Researcher: The target is the anti-sigma F factor antagonist from Clostridia: MLLNTVTMDGSLVVKVKGELDLLTAETFRNLVERELNRGRAQNLILDMEHVSFIDSSGLGVILGRYRRIREQGGTMAIVGVKPHVKRILELAGIMGIIKIYEETDQALADVN

The starting binder is a nanobody, numbered sequentially along its chain: EVQLVESGGGLVQAGGSLRLSCVASGIEGLSDLMAWYRQPPGNERDWVATIYGDEEIYADSVKGRFTVSRDNAKNTLYLQMNSLEPEDTATYYCWDDERKIWGQGTLVTVSS

Here is the predicted structure of the unmutated complex.
Amino acid sequence: MLLNTVTMDGSLVVKVKGELDLLTAETFRNLVERELNRGRAQNLILDMEHVSFIDSSGLGVILGRYRRIREQGGTMAIVGVKPHVKRILELAGIMGIIKIYEETDQALADVN
Amino acid sequence: EVQLVESGGGLVQAGGSLRLSCVASGIEGLSDLMAWYRQPPGNERDWVATIYGDEEIYADSVKGRFTVSRDNAKNTLYLQMNSLEPEDTATYYCWDDERKIWGQGTLVTVSS
């Protein structure tokens, strides 16, 4: 799993490449929490364009980040979800609370 | 083989309360991510609530009225439904995300 972060216009953009699963979820959680603790971003944009697989552990860390962002008054968005990953997010109810966008620029415009 | 059995459905007047249970049998207990869905008569199955650890998320239509919880010692998922309205009438299903299985459903009818 590869993670890249950038803060843009008060939003933390996290790009994930690979699997978001039992083996990688804690690394993802720790990095995102560290970046959010810097206090430079109110919103979180999760770019999943290159995510090939997600399991319940990956869903759990997404939910935890949603709770963190909501508690600080921000908005969370997801970008670039492959069809099989979208189905997994849908069944878990995530699409009922987090909007999905095709492009990062769309998500940046809506969360601000 | 894992089976999910819902119970606690019945006829209740508007404004009333019900508690649904979903018991996992034959096994290791509930998955980390569990959800409730409902299917109104003649309609599609709609997401209601999801629980993962300490994280709980709800559809907007039930937020503030319904509470999802679990008792891992009893392998039981609960849905406490308060302030029920006729539009809550549906067959309620539990969903085990890791095992990709549904329960058999329990019918809730809310009368005026």
């Amino acid at each position: 799993m590869l993670l890249n972060t950038v803060t843009m216009d008060g939003s933390l953009v996290v790009k994930v490449k690979g699997e978001l699963d039992l083996l990688t979820a804690e690394t993802f959680r720790n990095l995102v929490e560290r970046e959010l603790n810097r206090g430079r971003a109110q919103n979180l944009i999760l770019d999943m364009e290159h995510v090939s697989f997600i399991d319940s552990s990956g869903l759990g860390v997404i939910l935890g980040r949603y709770r963190r962002i909501r508690e600080q008054g921000g908005t969370m968005a997801i970008v670039g979800v492959k069809p099989h990953v979208k189905r997994i997010l849908e069944l878990a109810g995530i699409m009922g609370i987090i909007k999905i966008y095709e492009e990062t620029d769309q998500a940046l415009a809506d969360v601000n | 083989e894992v089976q999910l059995v819902e119970s606690g459905g019945g006829l209740v007047q508007a404004g009333g309360s019900l508690r649904l249970s979903c018991v996992a049998s034959g096994i290791e207990g509930l998955s980390d991510l569990m959800a409730w869905y409902r299917q109104p008569p003649g309609n599609e199955r709609d997401w209601v609530a999801t629980i993962y650890g300490d994280e709980e998320i709800y559809a907007d239509s039930v937020k503030g009225r319904f509470t999802v919880s679990r008792d891992n010692a009893k392998n039981t998922l609960y849905l406490q439904m308060n302030s029920l309205e006729p539009e809550d009438t549906a067959t309620y299903y539990c969903w085990d995300d890791e095992r990709k299985i549904w329960g058999q459903g329990t019918l809730v009818t809310v009368s005026s």

Where do they meet?

Modeller: On a mostly helical target surface. Nanobody CDR2 residues Y52, E55 and I57 cover the stretch from target S56 to R67. Binder L33, Y37, W47, T50 and W95 gather around target L91 to I97. Every structure and outcome here is computed, and none is measured.

Researcher: Can the L33V+D97S+E98R variant out-bind the starting design?

Modeller: No, it is predicted to fall short. In CDR1, L33 rests against target L59 and A92, which the shorter valine hardly reaches. In CDR3, R98 loses the glutamate's hydrogen bond to target S56, while position 97 stays peripheral. New packing near target L91 apparently cannot compensate.

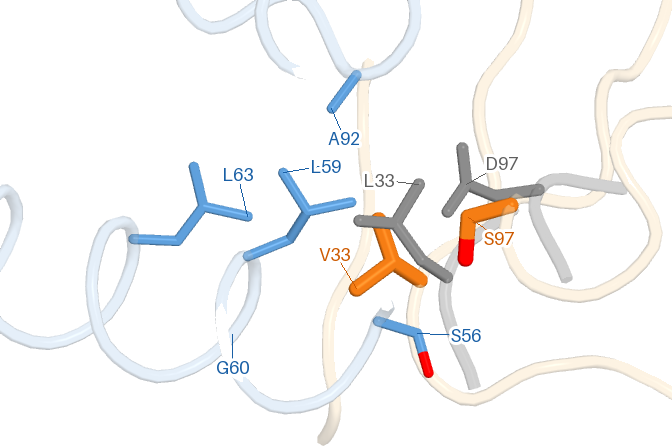
L33V and D97S near target S56, L59 and A92, with old side chains gray, new ones orange and target residues blue. Only one of the repeated predictions is pictured each time, with dashes for its possible hydrogen bonds; only those that persist from model to model count as bonds in the text.

Researcher: Is predicted binding stronger or weaker with Y52I+D97K?

Modeller: Much weaker, and the complex cannot be reliably placed. Y52 lies against target S56 and G60, while D97 only grazes S56 and L59. Either the branched isoleucine or the reversed charge could be responsible.

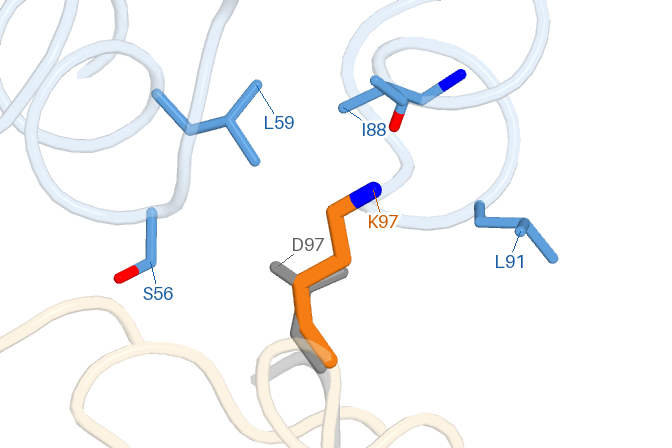
D97K laid onto the earlier pose, near target S56, L59 and L91.

Researcher: What is W95V+E98G likely to do to binding?

Modeller: Likely diminish it greatly, with no dependable binding mode. These CDR3 mutations remove the large ring against target L91 and the carboxylate bonded to target S56. Valine and glycine probably cannot reach as far.

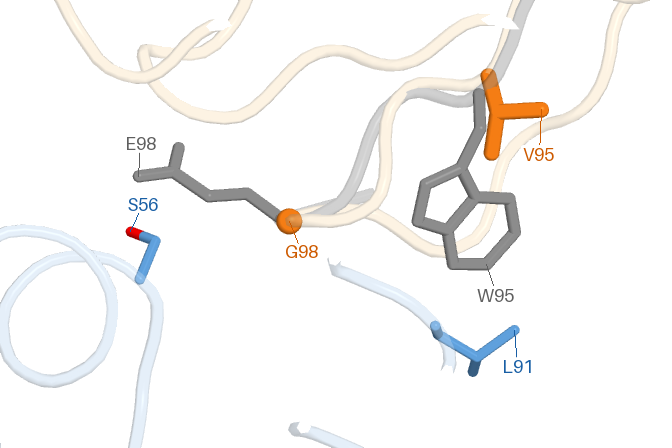
W95V and E98G laid onto the earlier pose, near target S56 and L91.

Researcher: Can D54N+E55S out-bind the current lead?

Modeller: No, it is predicted to fall far short, and its placement is uncertain. E55 touches target L63 and forms a salt bridge with R67, with binder D54 nearby. Removing both charges without adding nonpolar surface may leave little to hold that arginine.

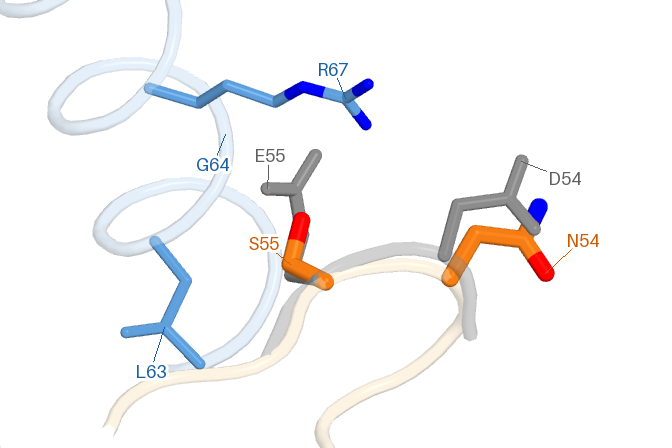
D54N and E55S laid onto the earlier pose, near target L63 and R67.

Researcher: Stronger or weaker for L33M+Y52F+Y58T?

Modeller: Much weaker in the prediction, with no convincing arrangement. The mutations alter the side chains against target L59, A92, S56 and G60, and shrink one that skims target I97. The first two look conservative, and the contacts don't identify a cause.

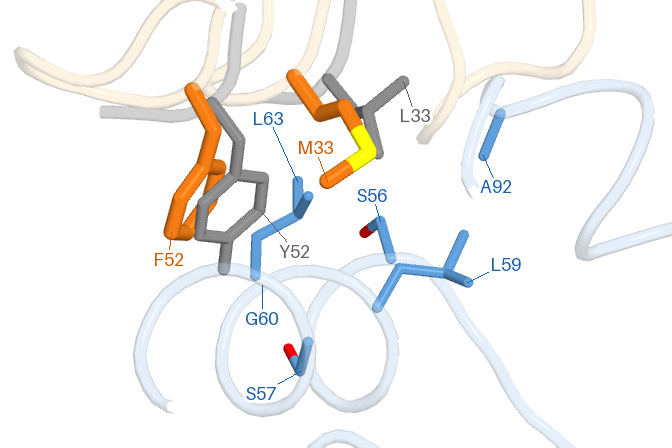
L33M and Y52F near target S56, L59, G60 and A92.

Researcher: What should A35V+E55F+R99H do?

Modeller: Likely enhance binding, so this becomes the current lead. In CDR1, V35 reaches target A92, where alanine made no steady contact. F55 trades the glutamate's salt bridge for packing against target Y66 and R67, and binder D54 takes over the charge pairing. Binder D97 replaces E98 in bonding to target S56, while position 99 stays off the interface. The added nonpolar contact plausibly helps, though no mutation is tested alone.

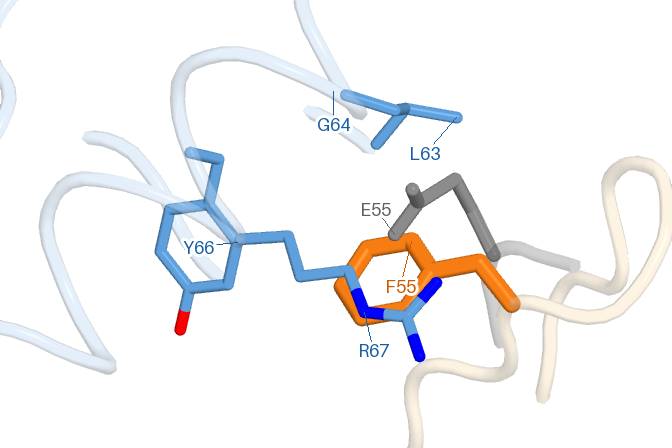
E55F beside target L63, Y66 and R67.

Researcher: Can Y52G+F55S+E98I beat that lead?

Modeller: No, it is predicted to fall well short. G52 keeps only a trace of the tyrosine's contact with target G60 and L63. S55 touches target L63 instead of Y66 and R67, and binder D54 loses its salt bridge. Position 98 remains marginal. Stripping both rings probably leaves this helix poorly covered.

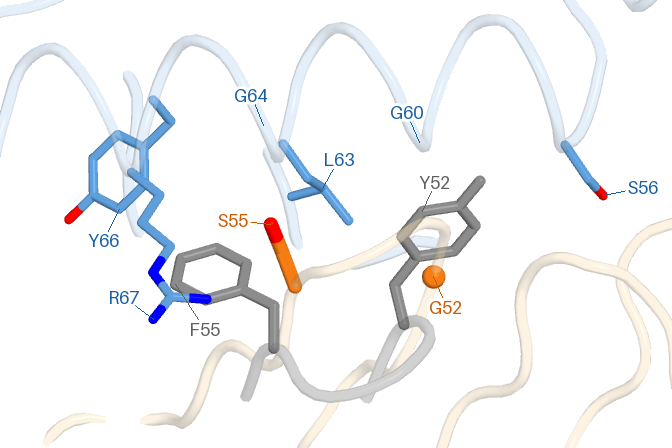
Y52G and F55S near target G60, L63, Y66 and R67.

Researcher: Which way does Y52E+F55L+W95Q go, stronger or weaker?

Modeller: Much weaker is the prediction, with no trustworthy pose. The rings facing target L63, R67 and L91 all go. Glutamate and glutamine would put polar groups against leucines, a likely poor match.

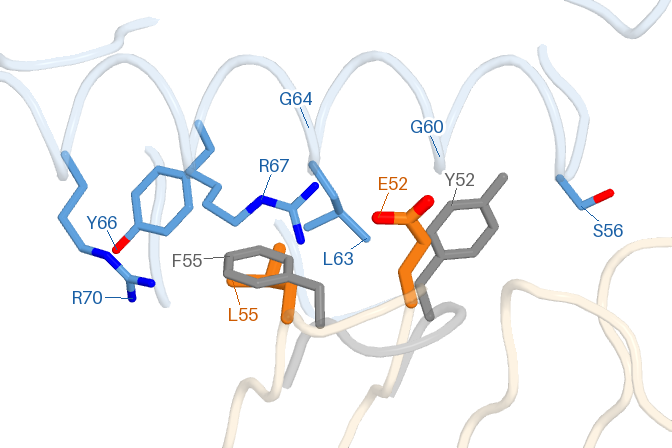
Y52E and F55L near target G60, L63, Y66 and R67.

Researcher: What is the likely effect of T50Y+Y52N+F55I?

Modeller: Likely a steep drop in binding, and the docking is unresolved. In CDR2, T50 hydrogen-bonds to the backbone of target A92, where a tyrosine may be too large. The rings over target G60, L63, Y66 and R67 disappear too.

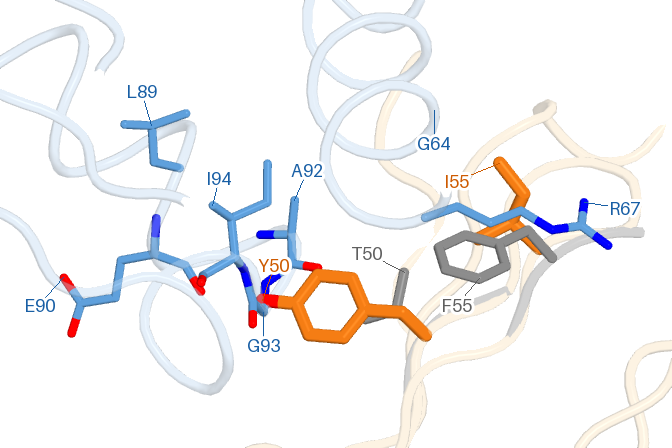
T50Y and F55I laid onto the earlier pose, near target R67, A92 and G93.

Researcher: Can L33H+Y52F+W95F out-bind the current lead?

Modeller: No, it is expected to fall far short, without a reliable fit. Histidine brings polarity toward target L59 and A92, position 52 loses its hydroxyl, and the ring against target L91 shrinks. Their effects cannot be separated.

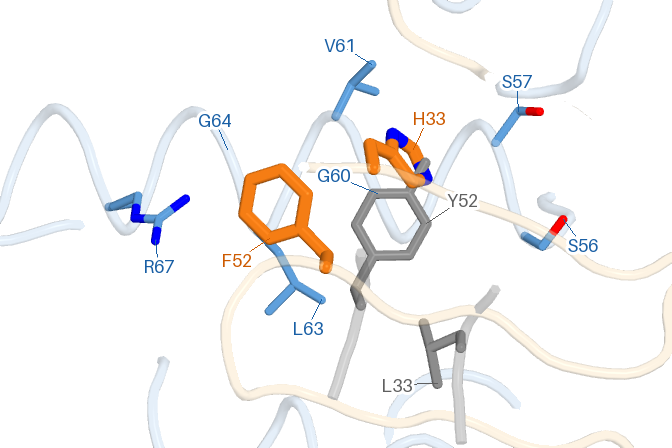
L33H and Y52F near target S56, G60 and L63.

Researcher: Is T50E+I57L stronger or weaker?

Modeller: Predicted binding is much weaker, and no pose is credible. Glutamate cannot donate threonine's hydrogen bond to the target A92 backbone, and may bury a charge. Leucine also reshapes the contact with target I97.

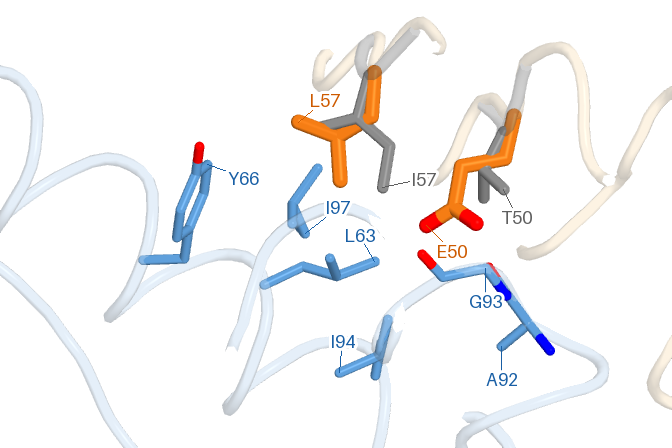
T50E and I57L laid onto the earlier pose, near target L63, A92 and I97.

Researcher: What is V35I+D97N likely to do?

Modeller: Likely diminish binding sharply, leaving the pose in doubt. V35 already touches target A92, so isoleucine might crowd it. Asparagine removes the charge from the group bonded to target S56. Both are small changes, and the contacts don't explain so large a loss.

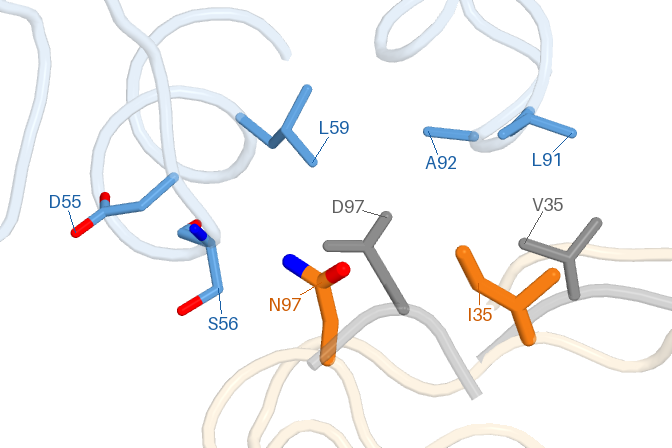
V35I and D97N near target S56, L59 and A92.

Researcher: Can V35I+F55Q+D97S overtake the current lead?

Modeller: No, it is predicted to trail badly, again without a settled pose. Glutamine replaces the ring against target Y66 and R67, and serine replaces the aspartate bonded to target S56. V35I recurs, but so does a change at binder position 97, so neither is isolated.

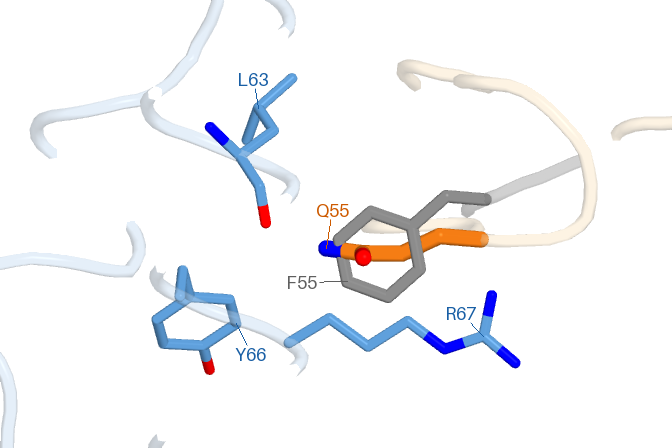
F55Q beside target L63, Y66 and R67.

Researcher: Stronger or weaker with D32P+Y52L?

Modeller: Stronger in the prediction, making this the current lead. L52 nestles against target L59 and L63, where tyrosine met G60 and L63; leucine plausibly suits that nonpolar patch. In CDR1, P32 brushes target S56, where aspartate had no steady contact. Binder F55 shifts from target Y66 toward G60, and D54 adds a backbone hydrogen bond with target R67. The gain comes despite binder V35 and D97 losing their contacts.

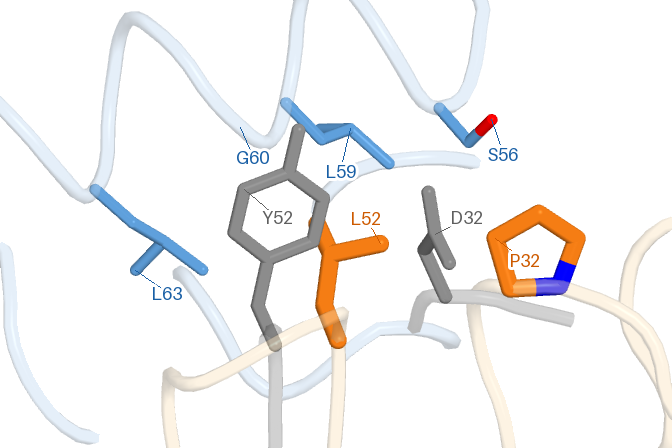
D32P and Y52L near target S56, L59, G60 and L63.

Researcher: What would E28T+G53F+D54E do to binding?

Modeller: Likely enhance it, and these mutations carry forward. In CDR2, F53 lays a ring against target S56 and S57, where glycine offered no steady contact. E54 gives up the salt bridge and backbone hydrogen bond with target R67, and position 28 stays clear of the target. The new ring is the likeliest explanation, though that is an inference.

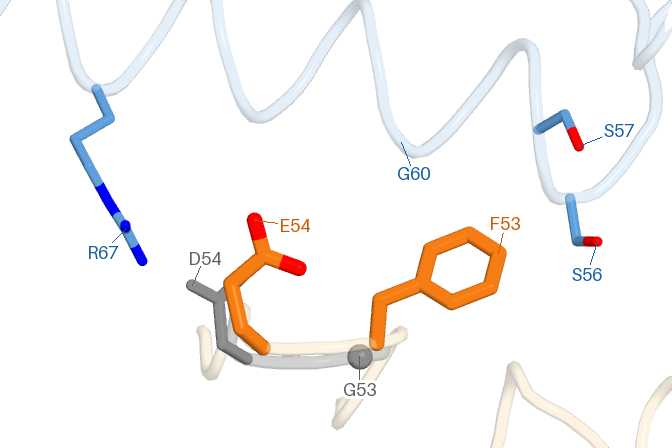
G53F and D54E near target S56, S57 and R67.

Researcher: Can L52F+E54Q out-bind the current lead?

Modeller: No, it is predicted to fall far short. F52 keeps target G60 and L63 but loses the leucine's packing with S56 and L59. Binder F53, F55 and I57 lose contacts too, while Q54, like the glutamate, only skims target R67. A rigid ring at 52 may unsettle the loop in this setting.

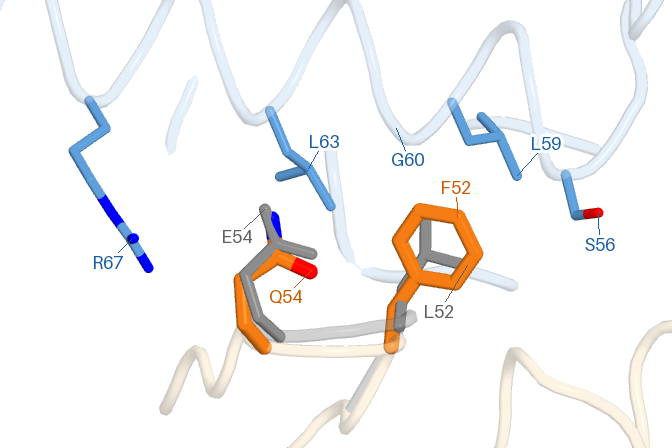
L52F and E54Q near target L59, G60, L63 and R67.

Researcher: Which design is best overall?

Modeller: The one carrying E28T+D32P+A35V+Y52L+G53F+D54E+E55F+R99H. It has a confidently modelled interface and is predicted to bind far better than the start.

Its sequence is: EVQLVESGGGLVQAGGSLRLSCVASGITGLSPLMVWYRQPPGNERDWVATILFEFEIYADSVKGRFTVSRDNAKNTLYLQMNSLEPEDTATYYCWDDEHKIWGQGTLVTVSS

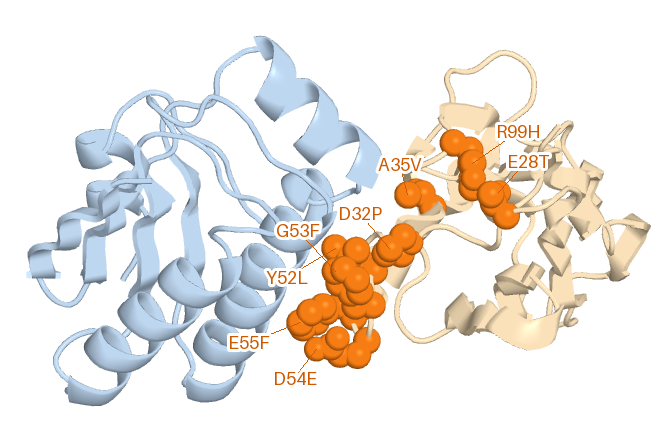
The final complex, with the target pale blue, the binder pale orange and side chains that differ from the start as orange spheres.

Researcher: So what does this target want from a binder?

Modeller: The predictions favor nonpolar CDR2 side chains along the helix from target S56 to R67. That means leucine at binder 52 against target L59 and L63, phenylalanine at 53 over target S56 and S57, and phenylalanine at 55 across target G60, L63, G64 and R67. Those glycines leave flat space for a ring, and a salt bridge to R67 appears dispensable.

Around target L91 to I97, they favor keeping the binder's aromatic W47, W95 and W102 and aliphatic L33 and I57, with Y37 and T50 hydrogen-bonding to the target backbone.

They disfavor variants with tiny or polar residues at binder 52, small or neutral polar ones at 55, bulk or charge at 50, or a smaller side chain at 95. Since mutations always come in groups, these preferences describe combinations more securely than individual residues.